# Side-chain changes in a nanobody directed at a bacterial response regulator receiver protein

The target was a bacterial response regulator receiver protein.

Target sequence: MTKDINVMIVDDEREILKMLETAFRKSEFKSVKSFYNPVEAVRAYDGSNFDVVLLDIMMPEMDGIEVLNKLKEKNKNVKVIMMTAYSTLDRVLKSHKIGADHYILKPFRNLRDVEAKIRQVLAE

Starting nanobody, numbered sequentially rather than by an antibody scheme: QVQLVESGGGMVQPGGSLRLSCAASGFTDSDSYQSWVRRAPGKGPEWVSVIFDNDDSTSYADSVEGRFTISRDNAKNTLYLQMNSLKPEDTALYYCARLVIDEGHLGTMYWGQGTQVTVSS

Modelled complex:
């Protein structure tokens, strides 16, 4: 794991953002930036300024699949880990929407495992 | 290590049938969502069908509903796609995919390498 890693987190639940920011405070990531508003997250992404994006699927004004598509317009190789509940994942899969290859299901079992998932994705 | 291997593709005339198989190995007993995804020439991926391990529920893309049937044989660790009334539009590389959720609530999508289906007169 390198200290050059910039992480974006997008979730409309402030408790999730606070939990992840707290968990990552002791991590060796270069930066962790959280976005409550998905429109602002898309605007902040320039195609290269974040190495990995943790992205909630169910957000009221712009859902996570729409965010994912907009990020891919800027960088088709963007590394994304989707965050969702089991019931939400079921609905997304049944709607045949194309998601990312990596998922984290809420509630989080262990926040160290979330960090390990980020490292796994970056090592690809 | 985990592996998904598709087979059963080939050439068939319109109106014909094919049955695709996806043999899985190396997966432990965990919750999973098993899918068929196709990529036609010059097109992006299209999720064709999904089956859920927990209750056997299924879902299909509108373009194939009524013609294709997803099923599985847990004793053989194999996923199937029965394709009937095939059309030239069904020509594509067909992949099986498995989303595996581990005990830490982390999900990973695994892919096979695909099997070619060509529907032409």
């Amino acid at each position: 794991m390198t200290k050059d890693i910039n992480v974006m987190i997008v979730d409309d639940e402030r408790e999730i953002l606070k939990m992840l920011e707290t968990a990552f405070r002791k991590s060796e990531f270069k930066s962790v930036k959280s976005f409550y508003n998905p429109v602002e997250a898309v605007r902040a992404y320039d195609g290269s300024n974040f190495d990995v994006v943790l992205l909630d699927i169910m957000m009221p004004e712009m859902d996570g699949i729409e965010v994912l598509n907009k990020l891919k317009e800027k960088n088709k190789n963007v590394k994304v880990i989707m965050m969702t509940a089991y019931s939400t994942l079921d609905r997304v899969l049944k709607s045949h929407k194309i998601g990312a290859d990596h998922y984290i299901l809420k509630p989080f079992r262990n926040l160290r495992d979330v960090e390990a998932k980020i490292r796994q994705v970056l090592a690809e | 290590q985990v592996q998904l291997v598709e087979s059963g593709g080939g050439m068939v005339q319109p109106g014909g049938s094919l049955r695709l198989s996806c043999a899985a190995s190396g997966f432990t007993d965990s919750d999973s969502y098993q899918s068929w995804v196709r990529r036609a020439p010059g097109k992006g991926p299209e999720w064709v069908s999904v089956i859920f391990d927990n209750d056997d529920s299924t879902s299909y893309a509108d373009s194939v509903e009524g013609r294709f049937t997803i099923s599985r044989d847990n004793a053989k660790n194999t996923l199937y796609l029965q394709m009937n009334s095939l059309k030239p539009e069904d020509t594509a590389l067909y992949y099986c995919a498995r989303l595996v959720i581990d005990e830490g609530h982390l999900g990973t999508m695994y892919w096979g390498q695909g099997t070619q289906v060509t529907v032409s007169s």

Every structure and outcome described here reflects a computed view of the interface, not a laboratory measurement.

## Trial 1: D56G/H105G

D56 in CDR2 had no stable target contact. H105 in CDR3 paired its backbone with target L105, lay against target L105 and R109, and hydrogen-bonded to the backbone of target P107. D56G/H105G appeared to improve predicted binding, and this variant became the working design.

G56 made no stable contact either, and G105 kept only the backbone pairing. The histidine's side-chain contacts therefore seemed dispensable, but the contacts did not explain the gain, and neither change could be credited alone.

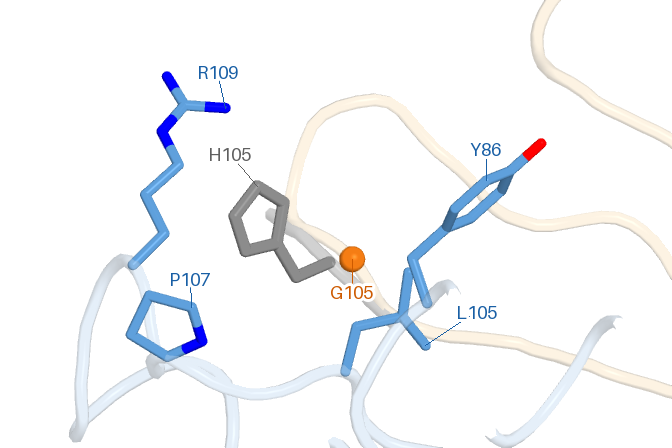
H105G beside target Y86, L105, P107 and R109, with the old side chain in gray, the new residue in orange and target residues in blue. Dashes in these pictures mark polar contacts in a single prediction; some don't hold up in repeat predictions, and the text doesn't count them.

## Trial 2: F52D/T108A

F52 in CDR2 rested against target D90, L93 and K94, while T108 in CDR3 hydrogen-bonded to target K117. The sequence containing F52D/T108A was predicted to bind about as tightly as the working design and was not kept.

D52 formed a salt bridge with target K94 but sat near the like charge of target D90. A108 only grazed target D101, H102 and K117. Elsewhere, binder S57 gained a hydrogen bond to target K94, and binder I101 reached target Y86. Gains and losses may have cancelled.

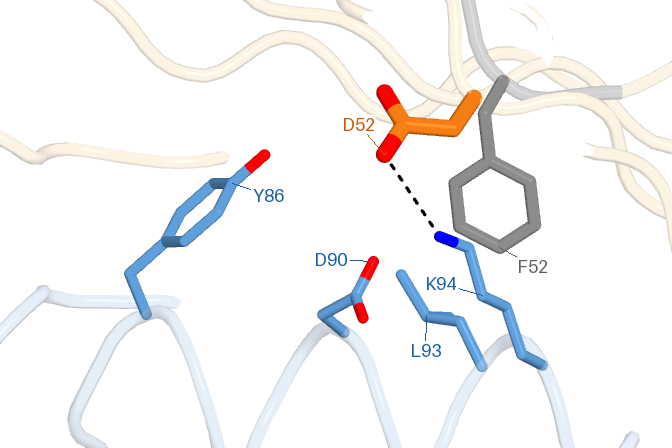
F52D with target Y86, D90, L93 and K94.

## Trial 3: G107Y

The backbone of G107 in CDR3 hydrogen-bonded to the backbone of target Y103 and to target K117. G107Y made predicted binding far weaker and was discarded.

The complex could no longer be modelled reliably. Glycine lets a backbone approach closely and adopt unusual angles, so a bulky ring here plausibly prevented pairing with the target strand.

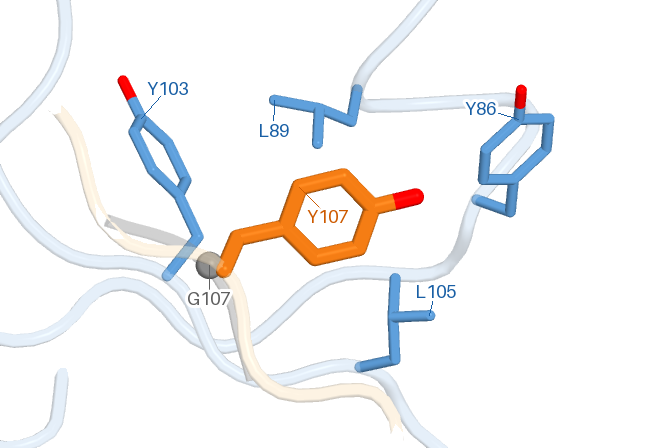
G107Y with target Y86, L89, Y103 and L105.

## Trial 4: Y33H

Y33 in CDR1 lay against target L93. Y33H appeared to have little effect on predicted binding, and tyrosine was retained.

H33 met the same leucine, and binder I101 gained contact with target Y86. Either flat ring seemed able to cover this nonpolar spot on the target helix.

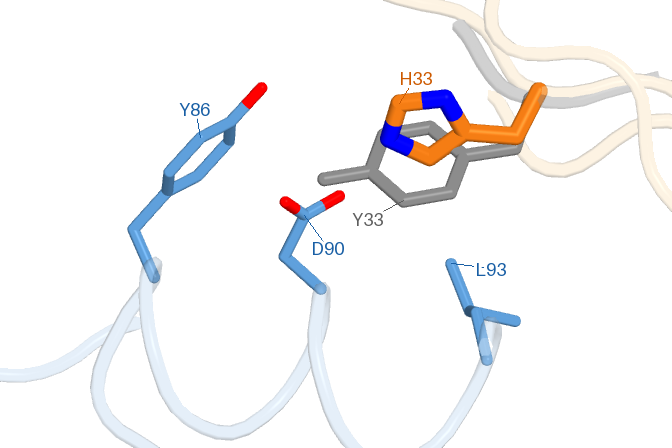
Y33H with target Y86, D90 and L93.

## Trial 5: I101N

I101 in CDR3 made a hydrophobic contact with target L105. The sequence containing I101N was predicted to bind far more loosely, so isoleucine stayed.

No dependable arrangement of the complex emerged. Asparagine is similar in size to isoleucine but polar, and burying its amide against a leucine would probably cost hydrogen bonds to water without replacing them.

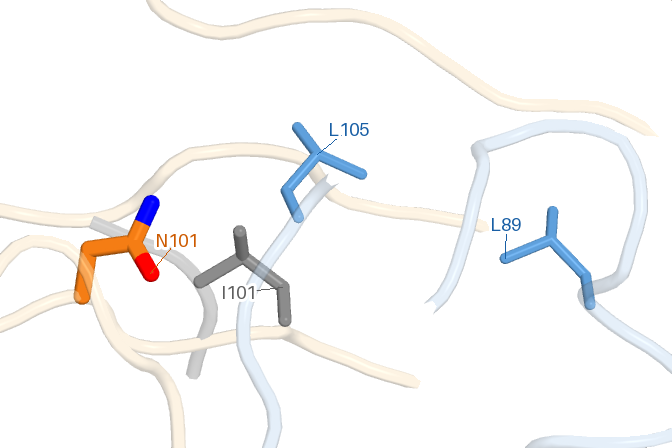
I101N with target L89 and L105.

## Trial 6: F52S

The ring of binder F52 still covered D90, L93 and K94 on the target helix. F52S made predicted binding stronger and entered the working design.

S52 itself only brushed target K94, but binder D55 now formed a salt bridge with that lysine and binder S57 hydrogen-bonded to it. The backbone of framework W47 also bonded to target H96. Removing the ring may have let neighbouring polar groups settle onto the target, without the charge that aspartate had placed near target D90.

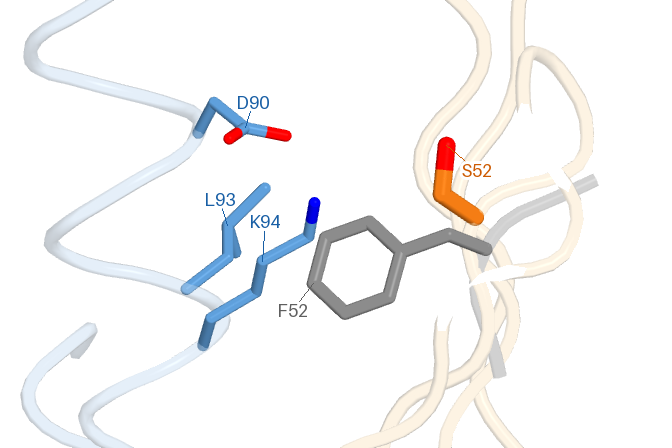
F52S with target D90, L93 and K94.

## Trial 7: T108L

T108 in CDR3 hydrogen-bonded to target K117. T108L appeared to impair predicted binding severely and was not adopted.

L108 lost that bond and leaned against target H102. Alanine had also given up the bond, with little net effect alongside F52D, so leucine's bulk beside the paired strand may have mattered more than the missing hydroxyl.

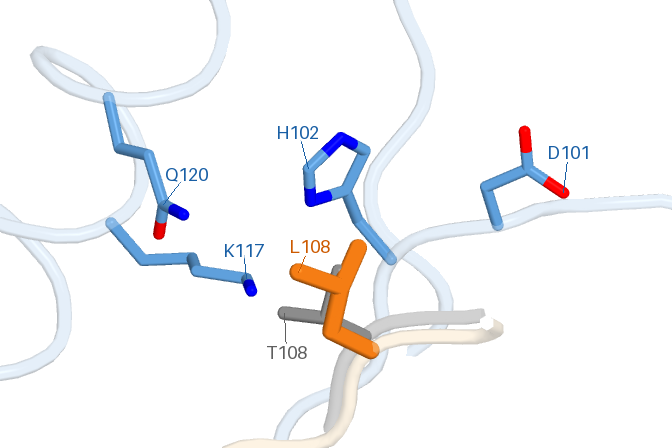
T108L with target D101, H102, K117 and Q120.

## Trial 8: S57E

S57 in CDR2 held a hydrogen bond to target K94. The sequence containing S57E bound with essentially unchanged tightness in the prediction, and serine remained.

E57 lay along the same lysine and formed a salt bridge with it. The extra charge perhaps added little because binder D55 already supplied a partner, and because surface ion pairs compete with water.

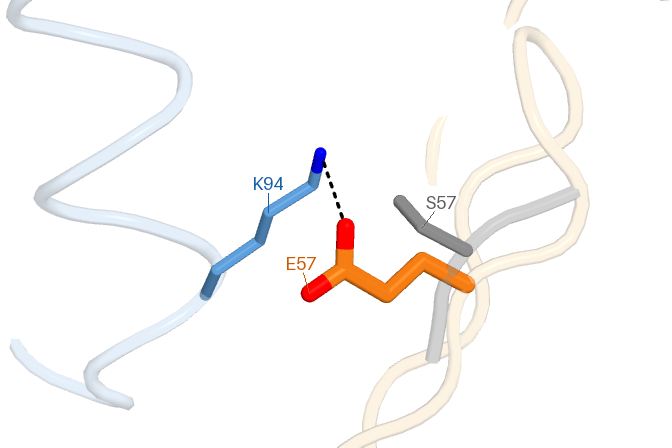
S57E with target K94.

## Trial 9: S59K

S59 in CDR2 sat against target K94, hydrogen-bonding to its backbone and to target H96. S59K made predicted binding much weaker and was set aside.

K59 still touched target K94, but lost the hydrogen bonds and brought positive charges together. Binder D55 lost its salt bridge, binder Y33 lost a hydrogen bond to target Y86, and binder W47 shifted from target I98 to L93. Repulsion and added length probably disturbed the whole region.

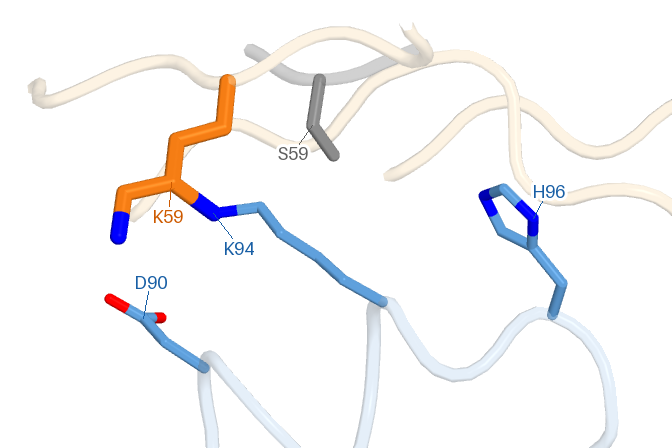
S59K with target D90, K94 and H96.

## Trial 10: G104R

G104 in CDR3 made only glancing contact with target R109. G104R appeared to improve predicted binding and was carried into the working design.

R104 extended to target D113, resting against it and forming a salt bridge. The long cationic side chain likely helped by reaching an acidic group that glycine could not engage.

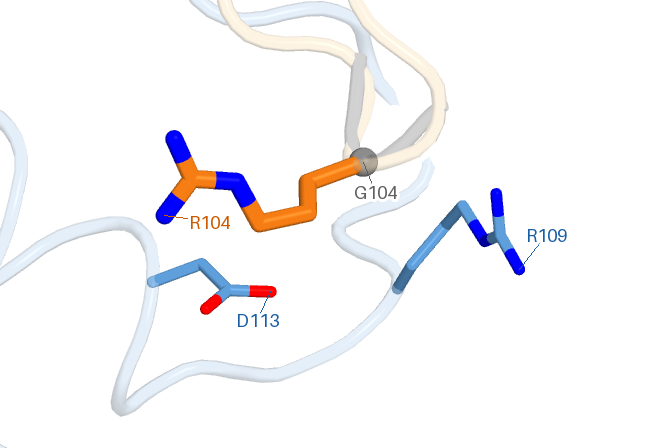
G104R with target R109 and D113.

## Trial 11: L106Y

L106 in CDR3 nestled between I104 on the target strand and D113 and K117 on a target helix. The sequence containing L106Y was predicted to bind much more loosely and was dropped.

Y106 kept the helix contacts and added a hydrogen bond to the backbone of target D113, but lost target I104. The longer, flatter side chain presumably fitted this space poorly, and the new bond did not compensate.

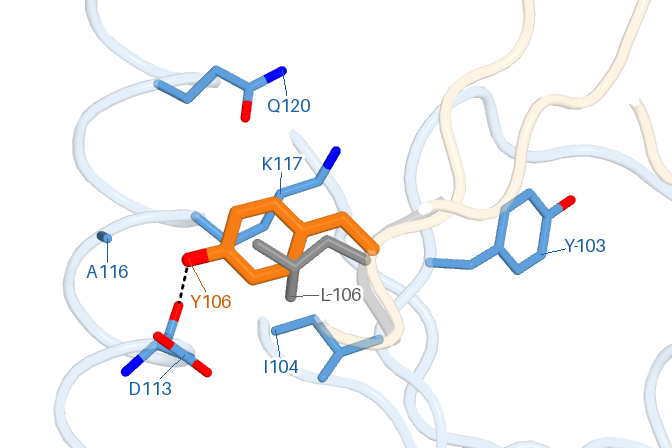
L106Y with target Y103, I104, D113, A116, K117 and Q120.

## Trial 12: R104W

Binder R104 was salt-bridged to target D113. R104W made predicted binding weaker, so arginine was kept.

W104 lay against target R109 instead, and binder Y60 lost its backbone hydrogen bond to target H96. This suggested that the position benefited from complementary charge more than from size alone.

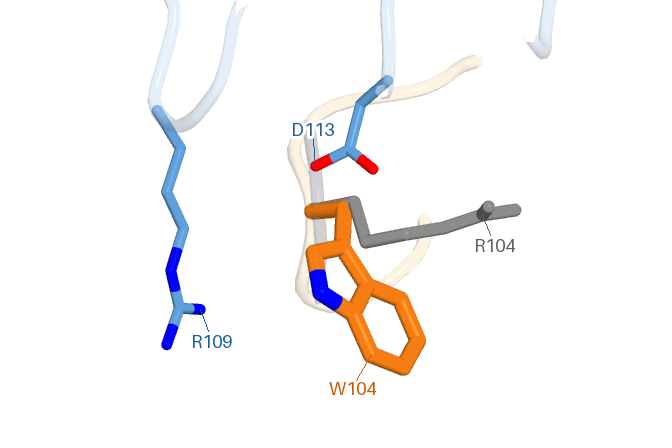
R104W with target R109 and D113.

## Trial 13: S35G

S35 in CDR1 had no persistent contact with the target. S35G appeared to leave predicted binding about the same and was not carried forward.

G35 made no persistent contact either, consistent with a position that contributed little to the interface.

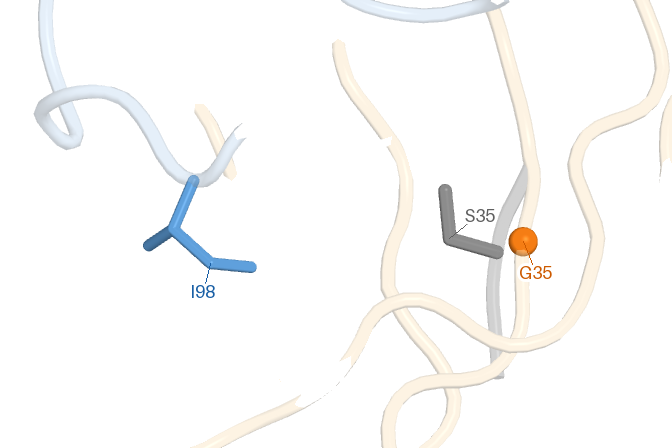
S35G with target I98.

## Trial 14: S52N/G105L

Binder S52 lightly touched target K94, and binder G105 paired with the backbone of target L105. The sequence containing S52N/G105L was predicted to bind with similar tightness, leaving the working design unchanged.

N52 hydrogen-bonded to target D90. The new leucine preserved the backbone pairing and lay against target L105 and R109. However, binder D55 lost its salt bridge to target K94 and binder L99 lost contact with target L93, possibly offsetting these additions.

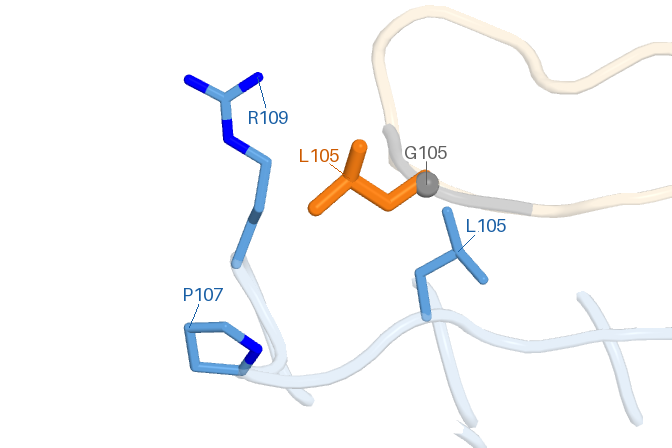
G105L, from the paired change, with target L105, P107 and R109.

## Trial 15: G105L

Binder G105, which met target L105 only through its backbone, was next changed alone. G105L made predicted binding no different overall, and glycine stayed.

The leucine kept the backbone bond and added side-chain contact with target L105. Histidine, glycine and leucine had all supported this pairing, suggesting that the backbone mattered more here than the side chain.

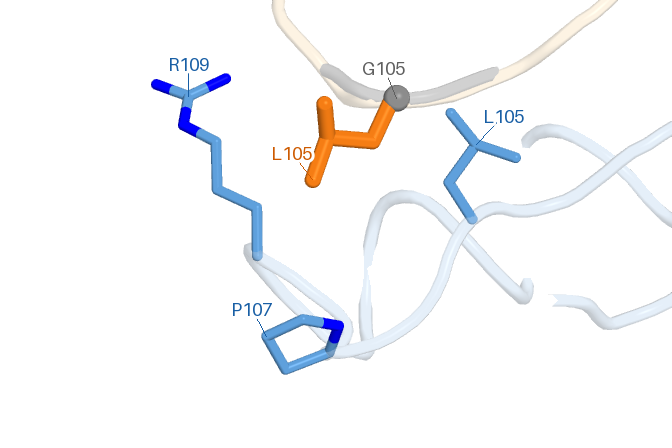
G105L alone, with target L105, P107 and R109.

## The final design and the target's preferences

The best design overall carried F52S/D56G/G104R/H105G, and its predicted binding was far better than that of the starting nanobody, with a confidently modelled interface.

Final sequence: QVQLVESGGGMVQPGGSLRLSCAASGFTDSDSYQSWVRRAPGKGPEWVSVISDNDGSTSYADSVEGRFTISRDNAKNTLYLQMNSLKPEDTALYYCARLVIDERGLGTMYWGQGTQVTVSS

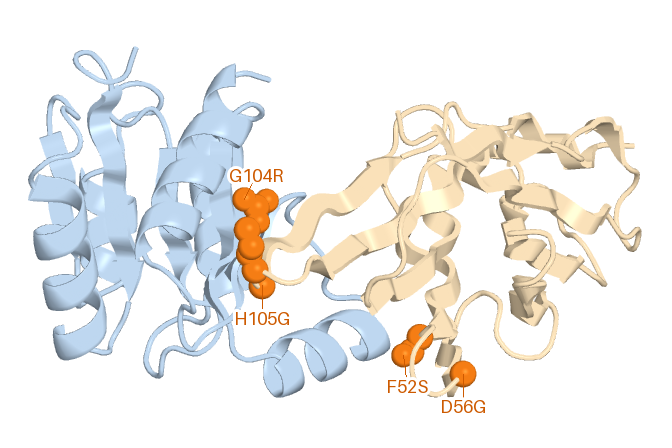
The final complex, with the target in pale blue, the binder in pale orange and side chains differing from the start as orange spheres.

The predictions favored a CDR3 running along the target strand, with the backbones of binder G105, G107 and M109 bonded to target L105, Y103 and D101, respectively. Around this pairing, the preferred binder residues were hydrophobic I101 against target Y86 and L105, aliphatic L106 against target I104, compact T108 near target K117, and cationic R104 opposite target D113.

Around target K94 and H96, the predictions favored small, neutral polar residues at binder positions 52 and 59, with binder D55 and S57 engaging the lysine. Binder Y33, W47 and L99 covered the adjoining helix and loop. Binder positions 33, 35, 57 and 105 tolerated the alternatives tried. The features to avoid in the binder were bulk at 107 or 108, an aromatic replacement at 104 or 106, a polar residue at 101, and a long, positively charged side chain at 59.